The target is a DUF2087 domain-containing protein from Unaquatrovirus: MYQNKIYRVTFLIKQLLEFRVIKKSDWEVFDMSPEMDNKTIMRDIAEIKRLMKDIYGYELVYNRNENHYELR

The starting binder is a nanobody: QVQLQESGGGLVQAGGSLRLSCAASGNISSFFYAGWYRQAPGKERELVASIPGGDFTNYADSVKGRFTISRDNAKNTVYLQMNSLKPEDTAVYYCAARVRLRGRRPPRPRYPKDYWGQGTQVTVSS

Predicted complex (target, then binder):
Amino acid sequence: MYQNKIYRVTFLIKQLLEFRVIKKSDWEVFDMSPEMDNKTIMRDIAEIKRLMKDIYGYELVYNRNENHYELR
Amino acid sequence: QVQLQESGGGLVQAGGSLRLSCAASGNISSFFYAGWYRQAPGKERELVASIPGGDFTNYADSVKGRFTISRDNAKNTVYLQMNSLKPEDTAVYYCAARVRLRGRRPPRPRYPKDYWGQGTQVTVSS
């Protein structure tokens, strides 16, 4: 469904603001599309990163030790 | 502590219906996310349906049009209405959730805990 992106990104941002952490595996939790690929995930991450910085002043960074993205 | 308890499973003939319930208890303010998973013998657990917020729902292709996920926030309960059941739907069904806890938010980033129920058997005879 083409509107899944808006809902997917909104729910990911909702989790990020609540818990300050998201992982690539969360894309499957919020969007059950069988064709979710890494290219789409990375594009969404870039968009979320810009939004977090521009709206809130937060930095979205990858934590290698925990293997996730977190707000700082 | 937060606990999830499934109910409503059982034996039903093909074409029949069952309604599963998943009640959350403990120090929970609300569901952040809830979903139903199933695992047939010898197979991996698969996501069947999820309700990540409001009235927005997702379904696996194999159950679309037959299953409906819903929730009652006042009762901290998630439901799976299963209609037109097929023998292929035979599995243990698990409810899973991420929740908002009552009280103070953690001071640092933490990946949310996934809570799981114990499972309820659904058997669909031909």

The site is largely helical. The binder's CDR1 and CDR2 loops meet target residues including Tyr7, Phe11, Lys14 and Val29, while its long CDR3 reaches Gln15, Glu18, Asp26 and the loop around Arg20. Nanobody residues are numbered sequentially along the chain. All structures and binding outcomes here come from prediction, and none from experiment. Each variant mutates the binder and is compared with the parent sequence, the best design up to that point.

What happens on changing tyrosine 33 to arginine, proline 52 to glutamate and proline 109 to arginine?

Result: Computed binding goes down, and no reliable pose emerges. In the parent, Tyr33 rests on target Val29, Pro52 on Phe11 and Phe30, and Pro109 on Arg20. Charges probably suit the first two greasy spots poorly, and Arg109 could be repelled by Arg20.

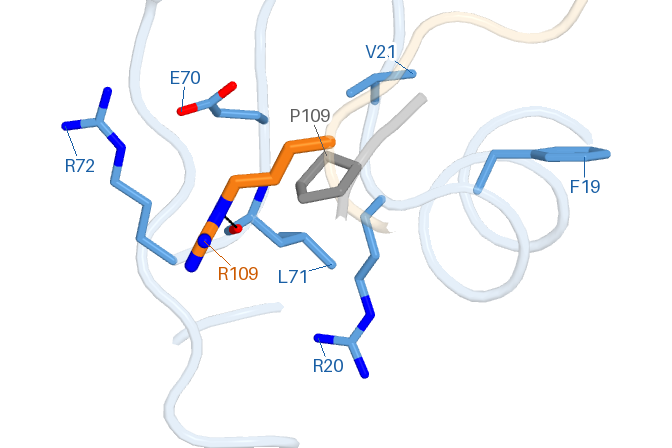
Proline 109 to arginine near target Arg20 and Glu70, with the old side chain gray, the new one orange and the target's residues blue. In every panel, a dashed line is a polar contact in that particular model; the description keeps to bonds found in a majority of the models.

How does the binder respond to tyrosine 59 to tryptophan with tyrosine 111 to phenylalanine?

Result: The pair is predicted to impair binding, leaving the pose uncertain. Tyr59 only grazes target Met32, whereas Tyr111 lies against Val21, Lys23 and Asp26 and hydrogen bonds to Asp26. Phenylalanine lacks the hydroxyl for that bond, a plausible cost, though Trp59 may contribute.

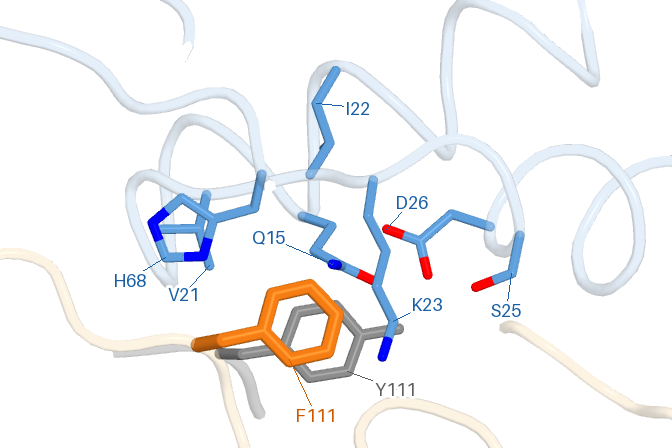
Tyrosine 111 to phenylalanine, with target Val21, Lys23 and Asp26.

What about tyrosine 33 to glycine with arginine 98 to tryptophan?

Result: Predicted binding weakens, with no dependable placement. Glycine removes the ring that covers target Val29. The parent's Arg98 hydrogen bonds to Gln15 and forms a salt bridge with Asp26, a charge pairing that tryptophan cannot supply.

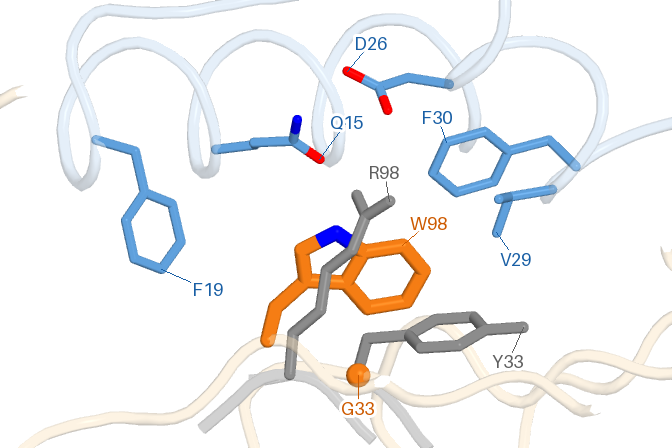
Arginine 98 to tryptophan and tyrosine 33 to glycine, near target Gln15, Asp26 and Val29.

What follows from asparagine 58 to methionine and arginine 108 to proline?

Result: Computed binding goes up, and this variant becomes the parent sequence. Asn58 touches target Met32, while the longer, nonpolar Met58 also reaches Met1, Gln3, Phe30 and Asp31. Pro108 packs against target Arg20 in place of Arg108's backbone hydrogen bond, and neighboring Pro109 gains contact with Glu70. Broader packing, a stiffer loop or less positive charge beside Arg20 could each help.

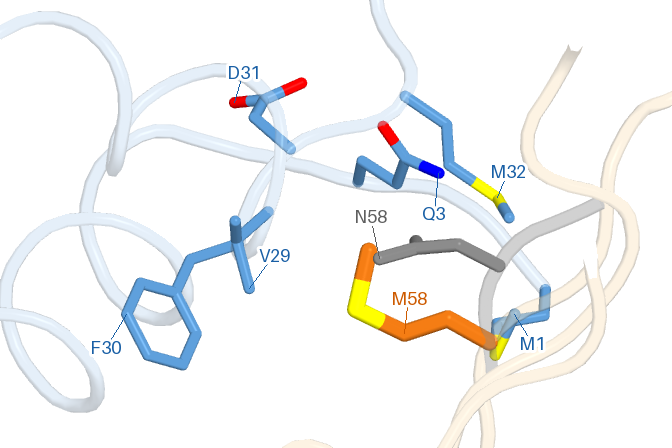
Asparagine 58 to methionine, among target Met1, Gln3, Phe30 and Met32.

What is the effect of phenylalanine 32 to arginine, tyrosine 33 to arginine and proline 108 to alanine?

Result: Predicted binding falls sharply, and the binder has no clear pose. The parent's Phe32 nestles among target Lys14, Gln15, Glu18 and Phe19, with Tyr33 on Val29 and Pro108 on Arg20. Replacing both aromatic rings with positive charges probably spoils that packing, particularly near Lys14.

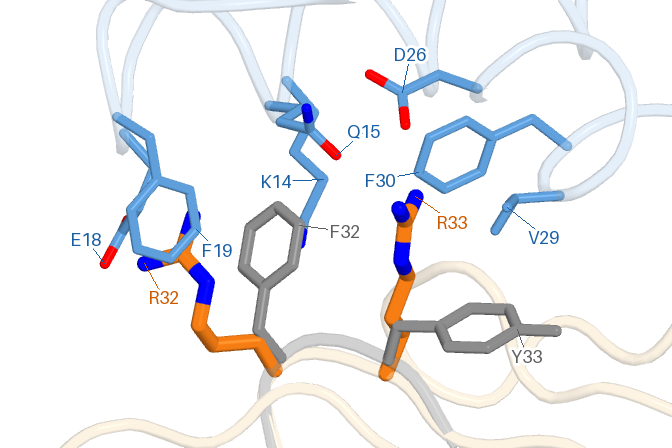
Phenylalanine 32 and tyrosine 33, each to arginine, laid onto the parent's pose near target Lys14, Phe19 and Val29.

How do phenylalanine 32 to methionine, arginine 110 to leucine and tyrosine 111 to tryptophan fare?

Result: They are predicted to impair binding severely, with no trustworthy pose. Methionine is hydrophobic but lacks Phe32's flat face, and tryptophan lacks Tyr111's hydroxyl for target Asp26. Arg110 leans on target Phe19 and makes a backbone hydrogen bond with it, which leucine could in principle keep. That casts more suspicion on the aromatic replacements.

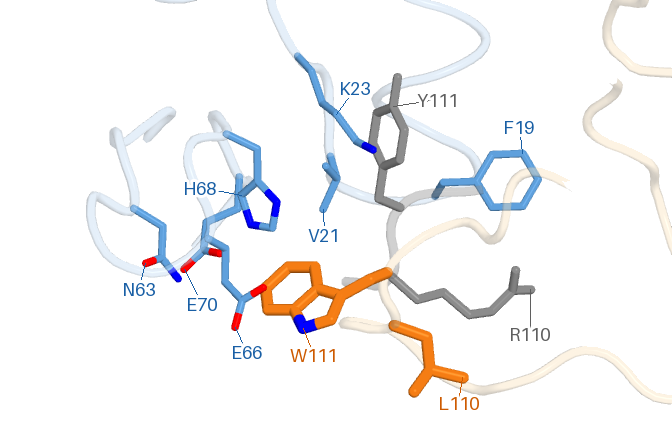
Tyrosine 111 to tryptophan and arginine 110 to leucine, near target Phe19, Val21 and Lys23.

What comes of tyrosine 59 to leucine with arginine 98 to tyrosine?

Result: Computed binding declines, and the pose is unresolved. Tyr59 merely brushes target Met1 and Met32, while Arg98 bonds to Gln15 and Asp26 and rests on Val29. Losing the positive charge at 98 seems the likelier cause.

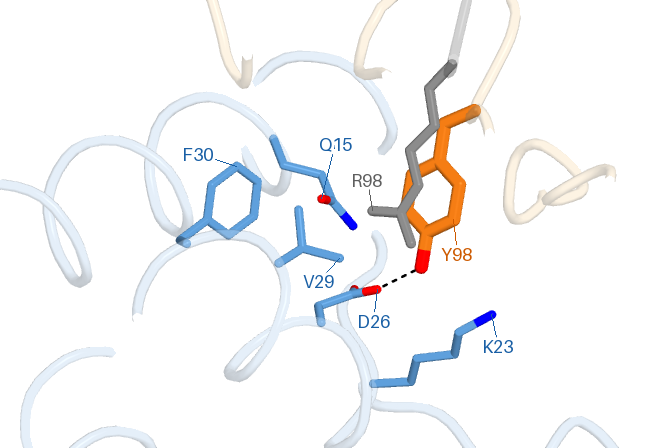
Arginine 98 to tyrosine, with target Gln15, Asp26 and Val29.

And tyrosine 59 to threonine with proline 108 to asparagine?

Result: Predicted binding is essentially unchanged, and the parent is retained. Thr59 still skims target Met32, while Asn108 gives up proline's contact with Arg20 and finds no lasting partner. Unless the two effects cancel, neither position appears to bear much load.

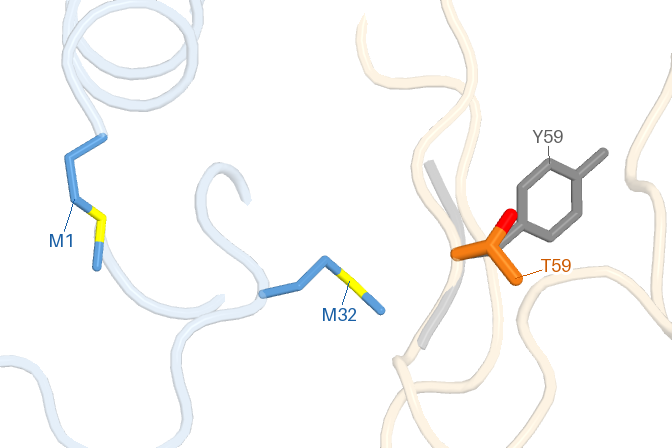
Tyrosine 59 to threonine, near target Met1 and Met32.

Where do glycine 53 to leucine and tyrosine 111 to arginine lead?

Result: Computed binding drops steeply, without a credible pose. Gly53 sits at the fringe of target Phe11 and Lys14, so leucine adds bulk there. Arg111 could in principle pair with target Asp26, but it gives up the ring lying on Val21 and brings positive charge near Lys23. Either mutation could be responsible.

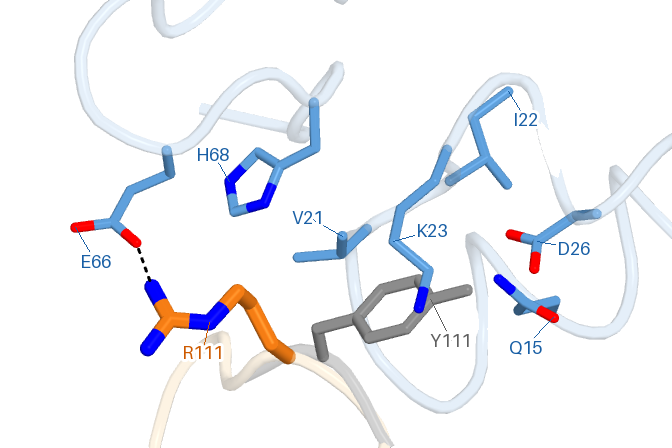
Tyrosine 111 to arginine, with target Val21, Lys23 and Asp26.

What do proline 52 to isoleucine, threonine 57 to phenylalanine and alanine 97 to valine do together?

Result: They are predicted to improve binding, and all pass into the parent sequence. Where Pro52 meets target Phe11 and Phe30, Ile52 meets Tyr7, Phe11 and Lys14. Position 57 has no stable target contact before or after, and Val97 just brushes Phe30.

The pose also shifts. Binder Phe32 and Tyr33 gain packing on target Phe11, and Tyr33 hydrogen bonds to Tyr7 while leaving Val29. Binder Leu47 loses Met32, and Phe56 loses Tyr7. Better hydrophobic coverage of Phe11 may explain the gain, but no mutation is tested alone.

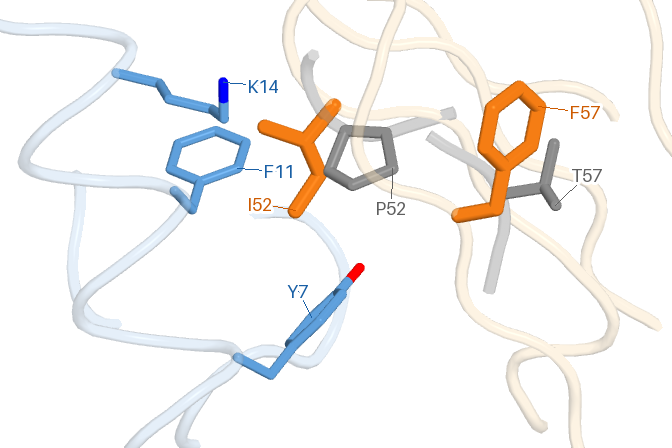
Proline 52 to isoleucine and threonine 57 to phenylalanine, with the old binder laid onto the new pose near target Tyr7, Phe11 and Lys14.

What happens with alanine 96 to valine and arginine 98 to threonine?

Result: Predicted binding suffers badly, and no convincing pose is found. In the parent, Ala96 touches target Phe30, and Arg98 lies along Phe11 and Phe30 while bonding to Gln15 and Asp26. Threonine is uncharged and probably too short to reach those polar partners, and valine may crowd Phe30.

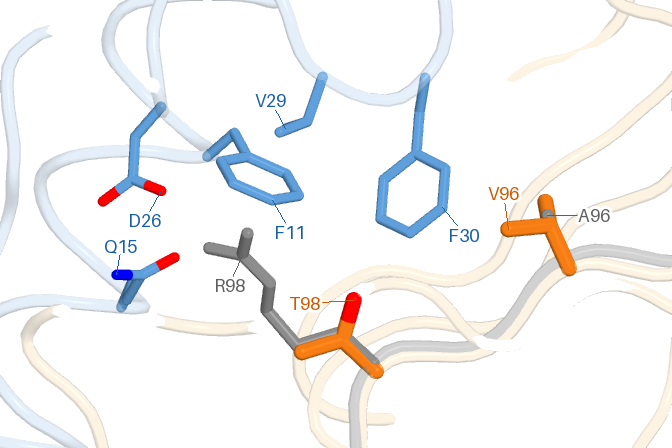
Arginine 98 to threonine and alanine 96 to valine, laid onto the parent's pose near target Gln15, Asp26 and Phe30.

How does arginine 98 to lysine with lysine 113 to glutamate compare?

Result: Computed binding goes down. Lys98 keeps the salt bridge to target Asp26 and the contact with Phe11, but loses Gln15 and Phe30. Binder Tyr33 moves from Tyr7 and Phe30 to Val29, Tyr37 switches its hydrogen bond from the backbone of Phe30 to that of Val29, and Phe56 regains Tyr7. Position 113 stays clear of the target, though its new negative charge may be unfavorable toward an acidic surface.

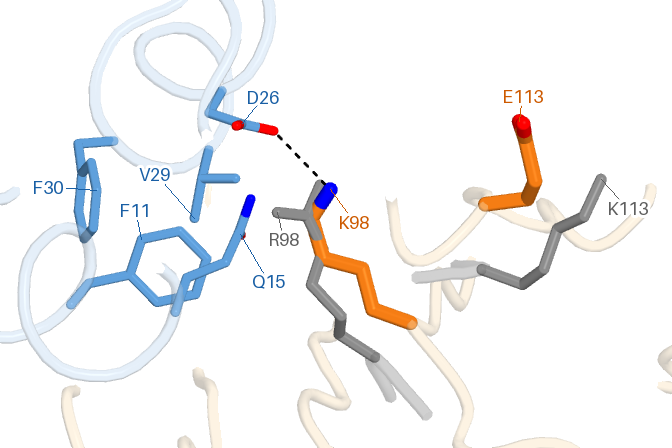
Arginine 98 to lysine and lysine 113 to glutamate, with target Phe11, Gln15 and Asp26.

What about glycine 53 to phenylalanine with arginine 98 to lysine?

Result: This combination is predicted to impair binding greatly and yields no reliable pose. The parent's Gly53 has no steady partner, so phenylalanine puts a large ring where there was no side chain. Lysine keeps Arg98's charge but has fewer hydrogen bond donors for target Gln15 and Asp26. The parent's contacts do not explain so large a loss.

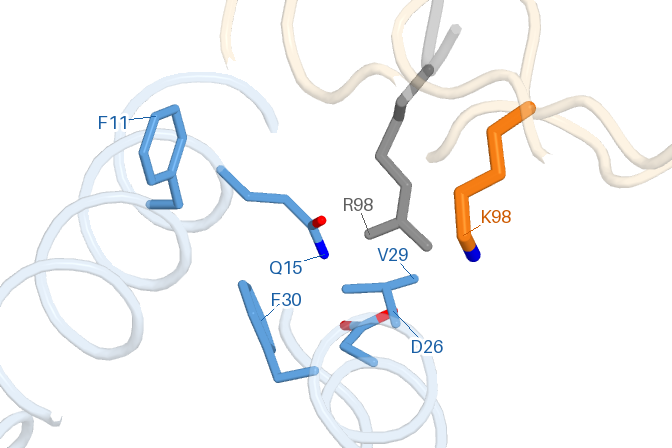
Arginine 98 to lysine, near target Gln15, Asp26 and Phe30.

What is the outcome of phenylalanine 32 to serine and arginine 98 to proline?

Result: Computed binding plunges, with the pose left undetermined. Serine is too small to fill Phe32's place among target Phe11, Lys14, Gln15, Glu18 and Phe19. Proline cannot reproduce Arg98's bonds to Gln15 and Asp26, and may distort the base of CDR3.

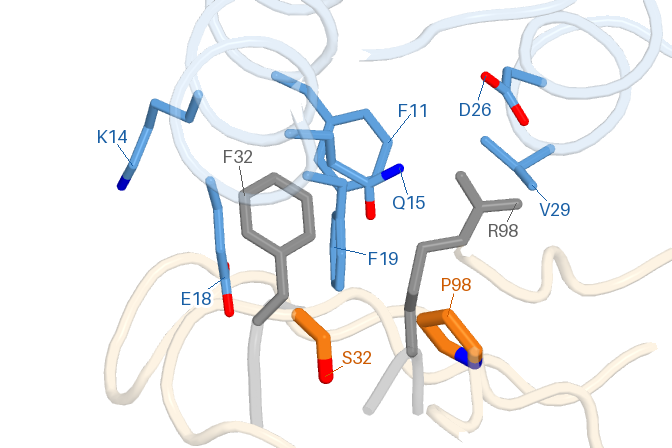
Phenylalanine 32 to serine and arginine 98 to proline, with target Phe11, Gln15, Phe19 and Asp26.

How do tyrosine 33 to leucine, serine 50 to phenylalanine and proline 112 to lysine affect the complex?

Result: Predicted binding is far weaker, and the binder cannot be placed with confidence. The parent's Tyr33 and Ser50 both hydrogen bond to target Tyr7, which neither new side chain can do. Tyr33 also covers Phe11 and Phe30, and Lys112 puts a charge where proline rests on Phe19. Any of these changes could contribute.

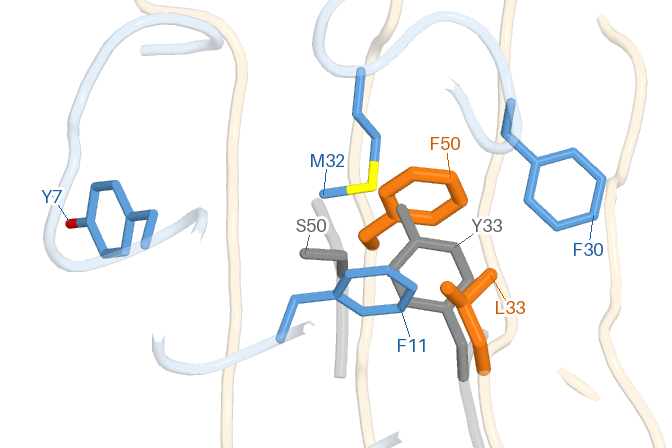
Tyrosine 33 to leucine and serine 50 to phenylalanine, near target Tyr7, Phe11 and Phe30.

What results from glycine 53 to phenylalanine, arginine 98 to lysine and aspartate 114 to leucine?

Result: Computed binding goes up, and the variant is kept. Phe53 packs against target Thr10, Phe11 and Lys14, which glycine does not hold. Lys98 bonds to both Gln15 and Asp26, though it loses arginine's packing. Leu114 sits on Val29, where Asp114 lay against Phe30. Binder Tyr33 trades Tyr7 and Phe30 for Val29, Tyr37's hydrogen bond moves from Phe30 to Val29's backbone, and Leu47 gains a backbone hydrogen bond to Asp31.

The same mutations at 53 and 98 fare very poorly without Leu114, so leucine makes the difference in this background. It probably suits the nonpolar patch better than aspartate, and may remove repulsion from the target's nearby acidic residues.

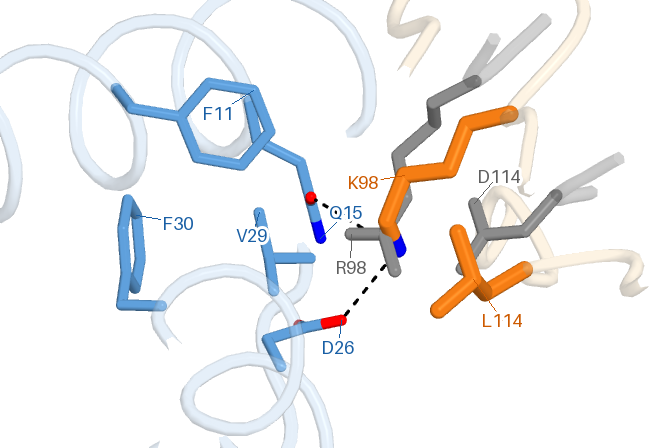
Arginine 98 to lysine and aspartate 114 to leucine, with target Gln15, Asp26, Val29 and Phe30.

This last variant is the best overall, predicted to bind far better than the start, although its modelled interface is only moderately certain. It carries forward Ile52, Phe53, Phe57, Met58, Val97, Lys98, Pro108 and Leu114.

Its sequence is: QVQLQESGGGLVQAGGSLRLSCAASGNISSFFYAGWYRQAPGKERELVASIIFGDFFMYADSVKGRFTISRDNAKNTVYLQMNSLKPEDTAVYYCAVKVRLRGRRPPPPRYPKLYWGQGTQVTVSS

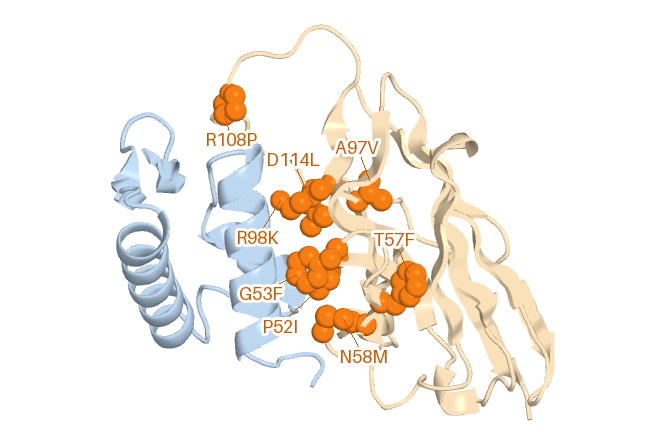
The whole final complex, with the target pale blue, the binder pale orange and side chains that differ from the start as orange spheres.

The predictions favor a binder that covers this target's nonpolar surfaces and answers its acidic side chains. Around target Tyr7 and Phe11, they favor binder Phe32, Tyr33, Ile52, Phe56 and Met58, with Phe53 favored only alongside Leu114, which joins Tyr33 and Tyr37 on target Val29. Position 98 appears to need a long, positive side chain for target Gln15 and Asp26, with lysine's success depending on its companions. Binder Tyr111 offers a ring to Val21 and a hydroxyl to Asp26, Arg100 pairs with Glu18, and Arg110 and Pro112 hold Phe19. Positions 59 and 108 look more forgiving.

The predictions disfavor replacing Phe32, Tyr33 or Tyr111, removing the charge at 98, and putting charges against the hydrophobic patches. Since these mutations all come in combinations, those warnings rest on recurring patterns rather than on single tests.